# A nanobody against a Myxococcota peptidoglycan-binding protein

This site on a peptidoglycan-binding protein from Myxococcota poses a problem of mixed chemistry. Its helical surface sets leucines beside glutamates, next to a proline-containing loop. Burying nonpolar side chains is generally favorable, but taking water away from a carboxylate is costly unless another polar partner replaces it.

Target sequence: MNSRSMLDALGYGTDRRELERFQRDYNRLPPKRLLPLTGRFDEATAQAIELAYESRELFKLARDGV

Starting nanobody (VHH): QVQLQESGGGLVQPGGSLRLSCAASGSTSSIVIMGWYRQVPGKERELVATIGSKGFTDFADSARGRFTISRGNAKNTVYLQMNNLKPEDTAVYYCWSLSLLGGIRETWGQGTQVTVSS

Backbone model:
């Protein structure tokens, strides 16, 4: 499964604005790693997407407050 | 409750290697993410590396390529292998976990000192 498919499964589009939205959401949630808000598939963002996807139950709960 | 205990800190020469260990106890089946932060005196804690339950990892830019993170056989122990250490890596290293226990719970260890000095 690639980063684009993982991002889609987390409920994000793959355009620049949607990638930036993922970066902002990731940055405000534990572990609170601060990604640059670039809207790009850089190495740091790709790794963050993979971790968020692997832990997607926790990620969605933290993001959505449920 | 989850408790975390770090070990493996110490003094090492620049260019050297060190492996930190973190043993989790208590409600360990609830742990979703484990990882390591570090703190230099006078600065905020910064993320070093995290590992999810299926082994996906994330690294801070300063650690990427030099450090690796892994889980032990029982998945209650996490290791941080630090290679090519630099004086800038000198810090207190804290184990950290994120678990689902009726909500999202953060747990921190007490920290282990890593000193990189000639």
């Amino acid at each position: 499964m690639n980063s684009r498919s993982m991002l889609d499964a987390l409920g994000y589009g793959t355009d620049r604005r949607e990638l930036e939205r993922f970066q902002r959401d990731y940055n405000r949630l534990p572990p609170k790693r601060l990604l640059p808000l670039t809207g790009r598939f850089d190495e740091a963002t790709a790794q963050a997407i993979e971790l968020a996807y692997e832990s997607r139950e926790l990620f969605k709960l933290a993001r959505d407050g449920v | 409750q989850v408790q975390l205990q770090e070990s493996g800190g110490g003094l090492v020469q620049p260019g050297g290697s060190l492996r930190l260990s973190c043993a989790a106890s208590g409600s360990t089946s609830s742990i979703v993410i484990m990882g390591w932060y570090r703190q230099v005196p006078g600065k905020e804690r910064e993320l070093v590396a995290t590992i999810g339950s299926k082994g996906f990892t994330d690294f801070a830019d300063s650690a990427r390529g030099r450090f690796t993170i892994s889980r032990g056989n029982a998945k209650n122990t996490v290791y941080l292998q630090m290679n090519n250490l630099k004086p800038e890596d000198t810090a207190v290293y804290y184990c950290w976990s994120l678990s689902l226990l009726g909500g999202i719970r953060e747990t921190w260890g007490q920290g282990t000192q890593v000193t990189v000095s000639s």

All structures and binding outcomes here are computational estimates, and none has been measured. Numbering runs sequentially along each chain and follows no antibody scheme. Each trial mutates the parent sequence, meaning the best design so far. At first this is the starting nanobody, which has no reliably modeled position on the target.

## CDR2 and its neighboring loops

Trial 1. With F56→P + T57→R, the predicted association with the target seems to deteriorate. Neither the parent sequence nor the variant is placed reliably, so contacts cannot explain the loss. Proline removes an aromatic ring and restricts the CDR2 backbone, while arginine adds bulk and charge, and either could matter.

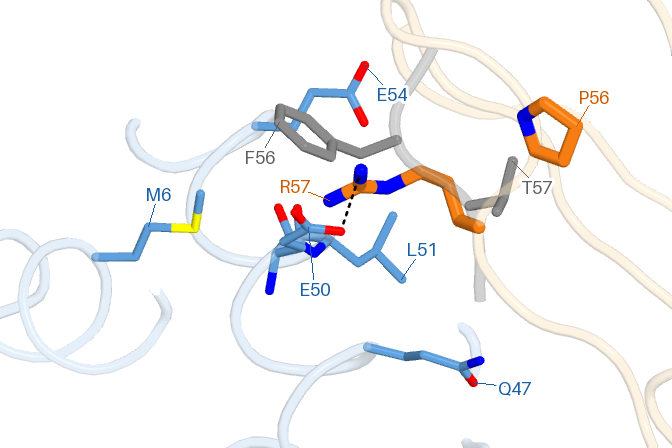
Binder mutations F56→P + T57→R near target M6, Q47, E50, L51 and E54, with old side chains gray, new ones orange and target residues blue. The close-ups each come from a single predicted structure, whose polar contacts are dashed; only those that persist from model to model count as bonds in the text.

Trial 2. If K54→L + F59→R is tested, it is expected to come out about level with the parent sequence. The pair removes a positive charge from one CDR2 position and adds one at another. The binding geometry stays uncertain, and neither mutation is kept.

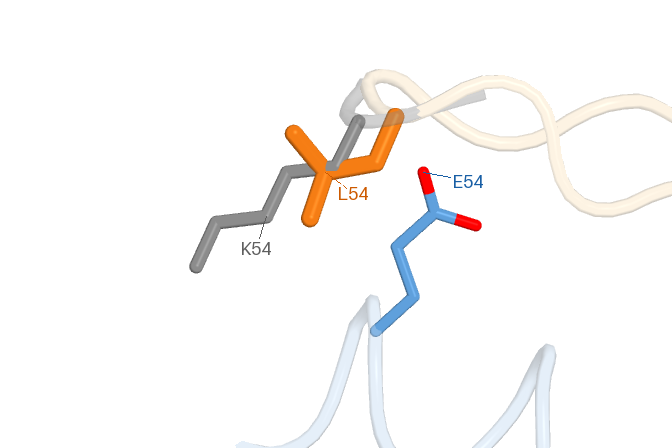
Binder K54→L beside target E54.

Trial 3. The modeled complex suggests that I33→L + D58→N leaves binding about unchanged. Both mutations are conservative in size: one rearranges a CDR1 side chain's branching, and the other neutralizes a CDR2 acid. No dependable interface emerges, and the parent sequence stays.

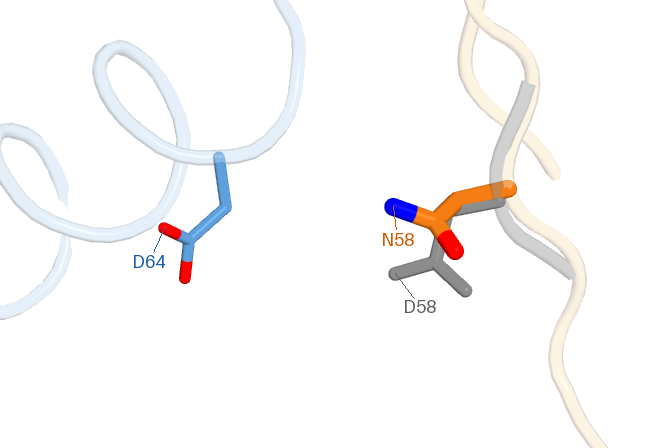
Binder D58→N near target D64, with the old binder laid onto the new pose.

Trial 4. D58→K + L98→F on the binder: predicted binding is down against the parent sequence. A charge reversal in CDR2 accompanies a larger, aromatic side chain in CDR3. Their effects cannot be separated, and there are no trustworthy contacts to consult.

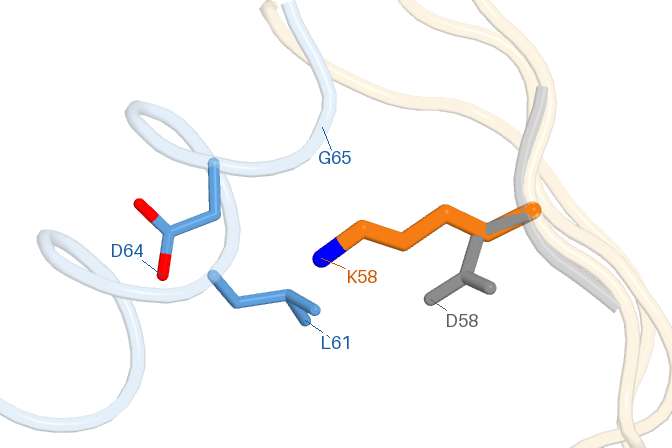
Binder D58→K near target L61, D64 and G65, with the old binder laid onto the new pose.

Trial 5. The F56→N + T57→L variant is set against the parent sequence, and its computed binding is inferior. Its placement is again unresolved. As in trial 1, binder position 56 loses its ring while position 57 grows, so either change may be unwelcome.

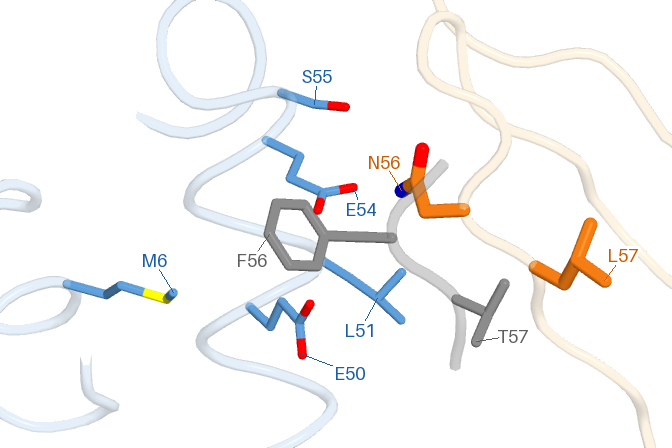
Binder F56→N + T57→L with target M6, E50, L51, E54 and S55.

## The CDR2 glycines, their flanks and CDR3

Trial 6. Following G52→P + I104→P, the binder is predicted to bind more weakly. Proline removes a backbone hydrogen-bond donor and limits the shapes a loop can take. Distortion of CDR2 or CDR3 is plausible, though the model is too uncertain to show it.

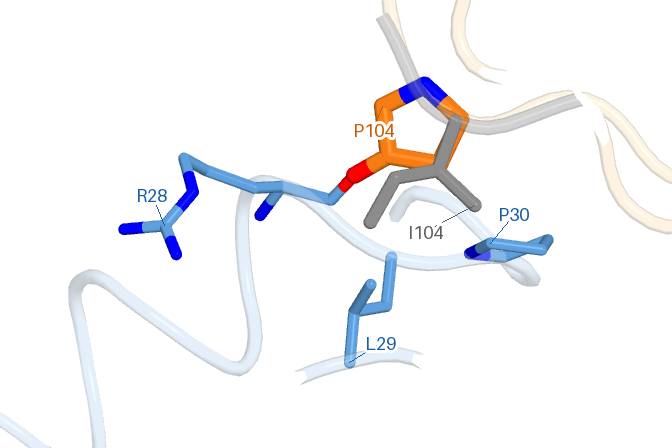
Binder I104→P near target R28, L29 and P30, with the old binder laid onto the new pose.

Trial 7. With G55→A + T57→I, the modeled association seems to weaken. Alanine may hinder a turn that suits glycine, and isoleucine again enlarges binder position 57. No reliable contacts are available to support either explanation.

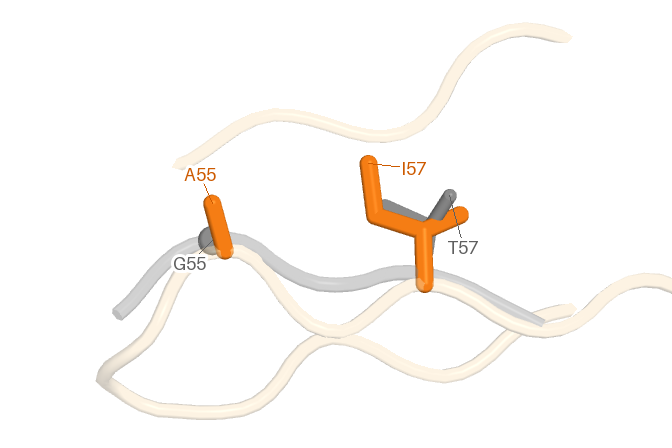
Binder G55→A + T57→I, with the old binder laid onto the new pose and no target residue close enough to draw.

Trial 8. If G52→R + D58→N is tested, it is expected to fall behind the parent sequence. The complex remains poorly defined. Because D58→N belongs to a neutral pair in trial 3, suspicion leans toward the bulky arginine, although neither trial isolates a mutation.

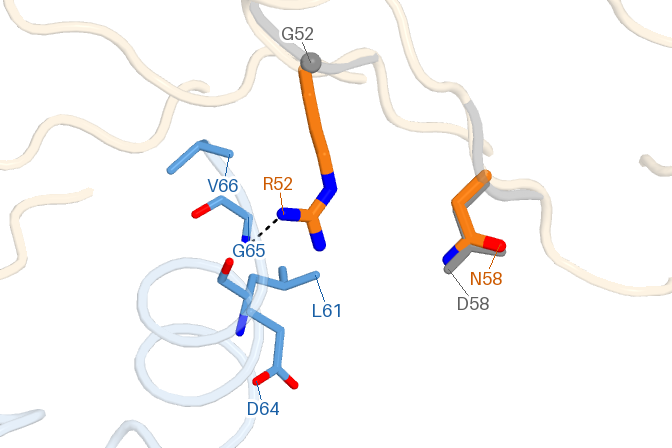
Binder G52→R + D58→N near target L61, D64, G65 and V66, with the old binder laid onto the new pose.

Trial 9. The modeled complex suggests that T50→K + T57→S tightens binding greatly. The nanobody now takes a well-defined position, with binder K50 hydrogen-bonding to target Y26 and resting against target L51. Lysine suits such a spot because it carries a polar tip on a nonpolar stem. Binder S57 only grazes target Q47, but losing threonine's methyl group may help CDR2 settle. The gain belongs to the pair, and both mutations enter the parent sequence.

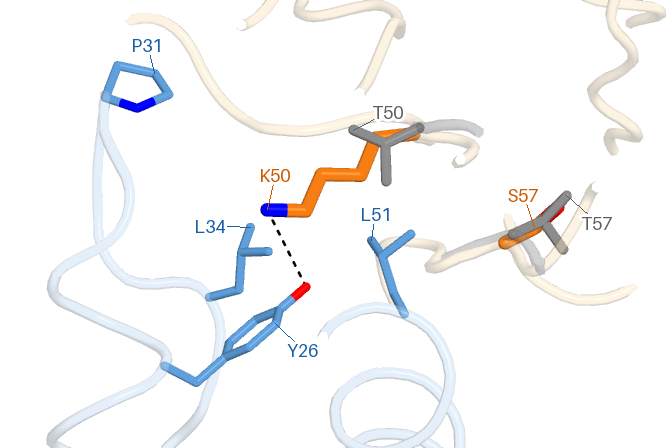
Binder T50→K + T57→S with target Y26, P31, L34 and L51.

Trial 10. F59→Y + I104→V on the binder: predicted binding is sharply down against the new parent sequence. Beforehand, binder I104 nestles among target P30, L58, L61 and A62, while binder F59 just reaches target Q47. The variant has no dependable placement. Valine may underfill that nonpolar patch, or the added tyrosine hydroxyl may be poorly accommodated.

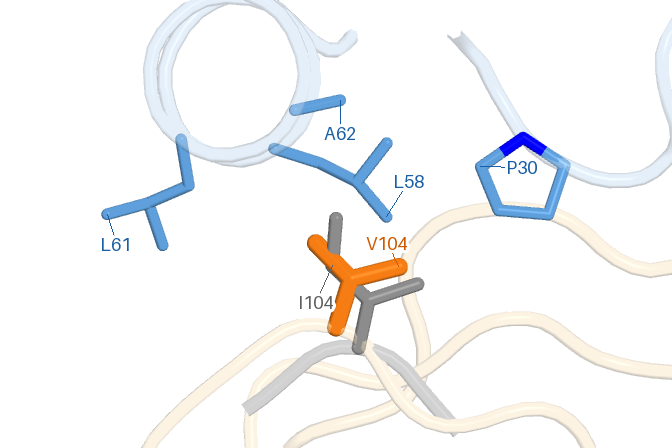
Binder I104→V with target P30, L58, L61 and A62.

## CDR2 along the target helix

Trial 11. The S53→R + D58→V variant is set against the parent sequence, and its computed binding is superior. Binder position 58 trades a hydrogen bond to target Y26 for packing against target Q47 and L51. Binder position 53 keeps its backbone hydrogen bond with target E54. Elsewhere, binder I33 loses its packing against target S55, and binder G55 loses a backbone hydrogen bond with target E54.

Valine is probably easier to bury beside a leucine than aspartate is, and the pair makes the binder more positive opposite an acidic helix, although R53 shows no salt bridge. Both mutations are carried forward.

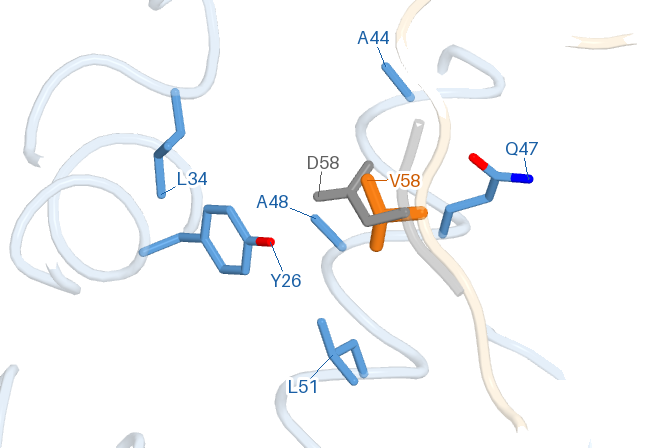
Binder D58→V with target Y26, L34, A44, Q47, A48 and L51.

Trial 12. Following K50→F + F59→Y, the binder is predicted to bind far more weakly. In the parent sequence, binder K50 engages target Y26 and L51, and binder F59 has a backbone hydrogen bond with target Q47. The variant cannot be positioned with confidence. A rigid ring may fit badly at position 50, but F59→Y now appears in two large losses and is also suspect.

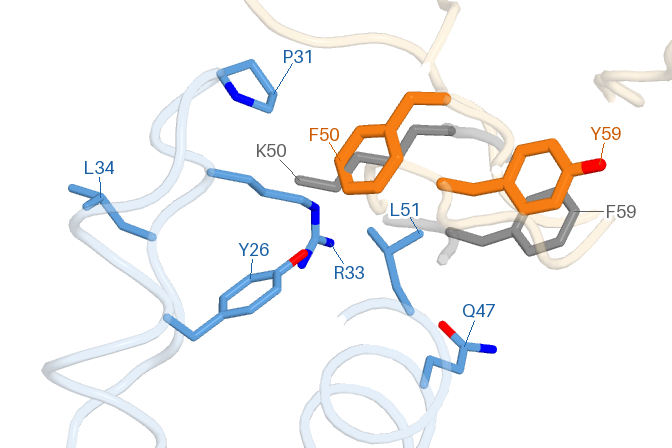
Binder K50→F + F59→Y with target Y26, P31, R33, L34, Q47 and L51.

Trial 13. With G55→R + L100→E, the predicted association seems to deteriorate severely. The contacts alone do not explain this. Binder position 55 goes from brushing target E54 to sharing a backbone hydrogen bond with it, and binder E100 lies against target E57 and L61 just as L100 does. A carboxylate beside another acid and a leucine probably pays for both repulsion and lost water. Replacing glycine may also strain CDR2.

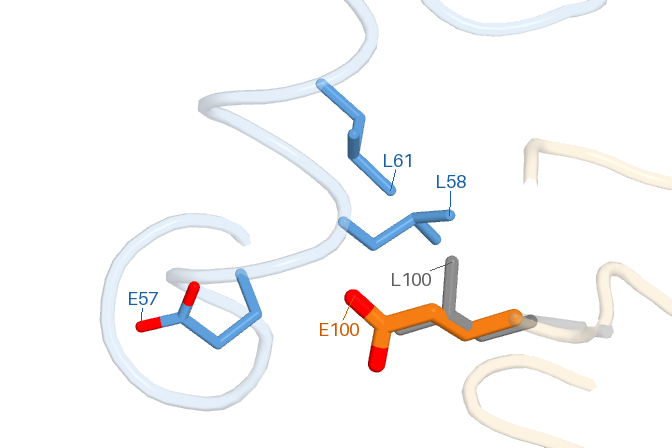
Binder L100→E with target E57, L58 and L61.

Trial 14. If K54→D + S57→P is tested, it is expected to finish far behind the parent sequence. Binder K54 lies against target E54 and shares a backbone hydrogen bond with it, while binder S57 skims target Q47. After mutation, no reliable arrangement remains. Aspartate could be repelled by the helix's glutamates, and proline could bend CDR2 out of register.

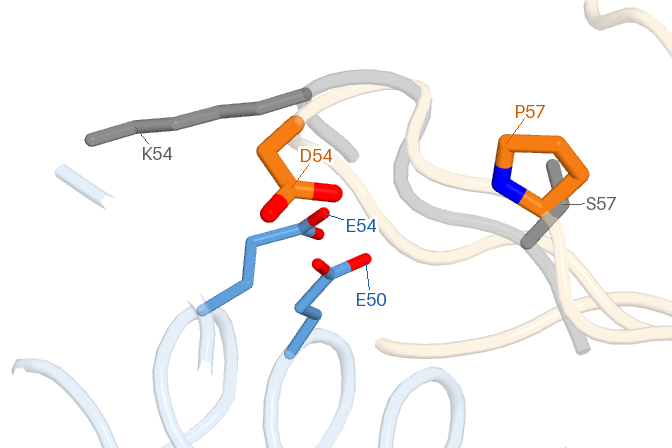
Binder K54→D + S57→P near target E50 and E54, with the variant laid onto the earlier design's pose.

## The start of CDR2 and nearby positions

Trial 15. The modeled complex suggests that G52→K + V58→S loosens binding greatly. In the parent sequence, binder G52 lightly touches target L51 and E54, and binder V58 covers target Q47 and L51. The variant's position is uncertain. Lysine may find no room so close to the helix, and serine offers less nonpolar surface than valine.

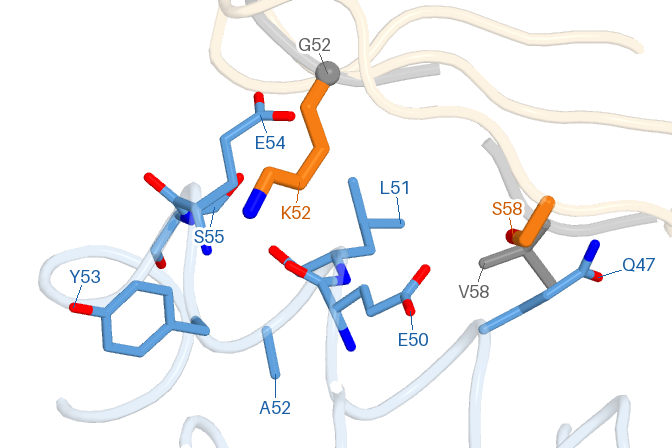
Binder G52→K + V58→S near target Q47 and E50 through S55, with the variant laid onto the earlier design's pose.

Trial 16. K50→W + G52→K on the binder: predicted binding is far below that of the parent sequence. The defined interface is lost, including binder K50's contacts with target Y26 and L51. Both mutations add bulk near L51, so crowding is a reasonable inference. Every pair that replaces binder G52 fares worse, consistent with a need for glycine there.

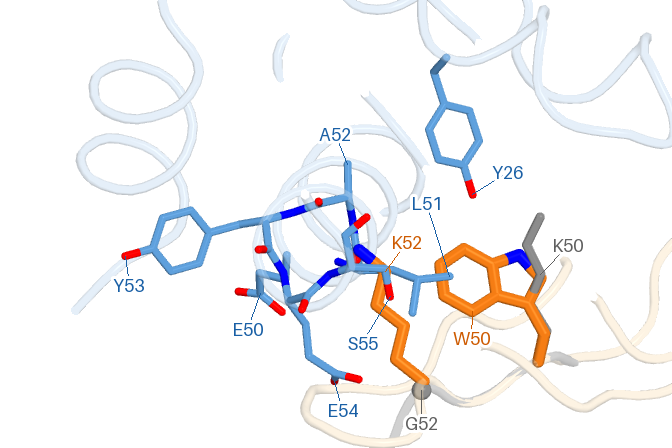
Binder K50→W + G52→K near target Y26 and E50 through S55, with the variant laid onto the earlier design's pose.

Trial 17. The K50→T + F56→Y variant is set against the parent sequence, and its computed binding is superior. Back at threonine, binder position 50 gives up the hydrogen bond to target Y26 and only grazes target L51. Binder Y56 preserves phenylalanine's packing against target M6, E50 and E54, along with the backbone hydrogen bond to E54. Binder I33 regains its contact with target S55, and binder Y37, in the framework, now meets target L34.

The shorter threonine may let neighboring residues seat more closely, and tyrosine's hydroxyl may suit the polar surroundings. Both mutations are kept. K50, although part of the large gain in trial 9, is evidently dispensable in this background.

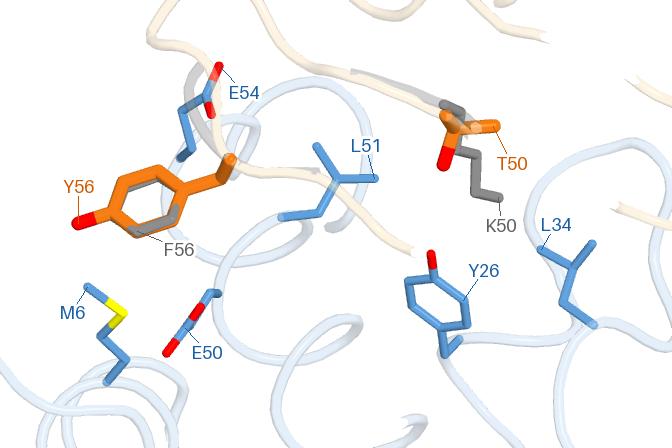
Binder K50→T + F56→Y with target M6, Y26, L34, E50, L51 and E54.

## The whole interface

The best design overall comes from trial 17 and differs from the start by S53→R + F56→Y + T57→S + D58→V. Its predicted binding is far better than the starting nanobody's, and its interface is modeled with confidence.

Final sequence: QVQLQESGGGLVQPGGSLRLSCAASGSTSSIVIMGWYRQVPGKERELVATIGRKGYSVFADSARGRFTISRGNAKNTVYLQMNNLKPEDTAVYYCWSLSLLGGIRETWGQGTQVTVSS

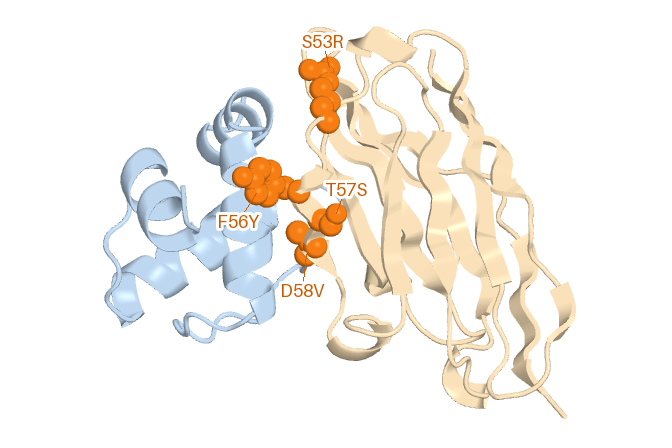
The final complex, with the target pale blue, the binder pale orange and side chains that differ from the start as orange spheres.

## What this target wants from a binder

Along the acidic helix, the predictions favor a CDR2 that combines backbone hydrogen bonds with nonpolar packing. Binder R53, K54 and Y56 make such bonds with target E54, and binder F59 makes one with target Q47. The favored binder side chains are an aromatic ring at 56, a compact hydrophobe at 58 and small residues at 50 and 57, although lysine also fits at 50. Binder R64 adds a salt bridge to target E43 and a hydrogen bond to target Q47.

Over the target's leucines and prolines, the models favor hydrophobic cover. Binder V32, I33, L98, L100 and I104 gather around target L58, while binder Y37, W96, E106 and W108 lie against target P31.

The predictions disfavor acids at binder positions 54 and 100, large rings at 50, tyrosine at 59, a shorter side chain at 104, new prolines in the contact loops, and replacement of G52 or G55. Because every mutation is tried as part of a pair, each of these preferences remains an inference.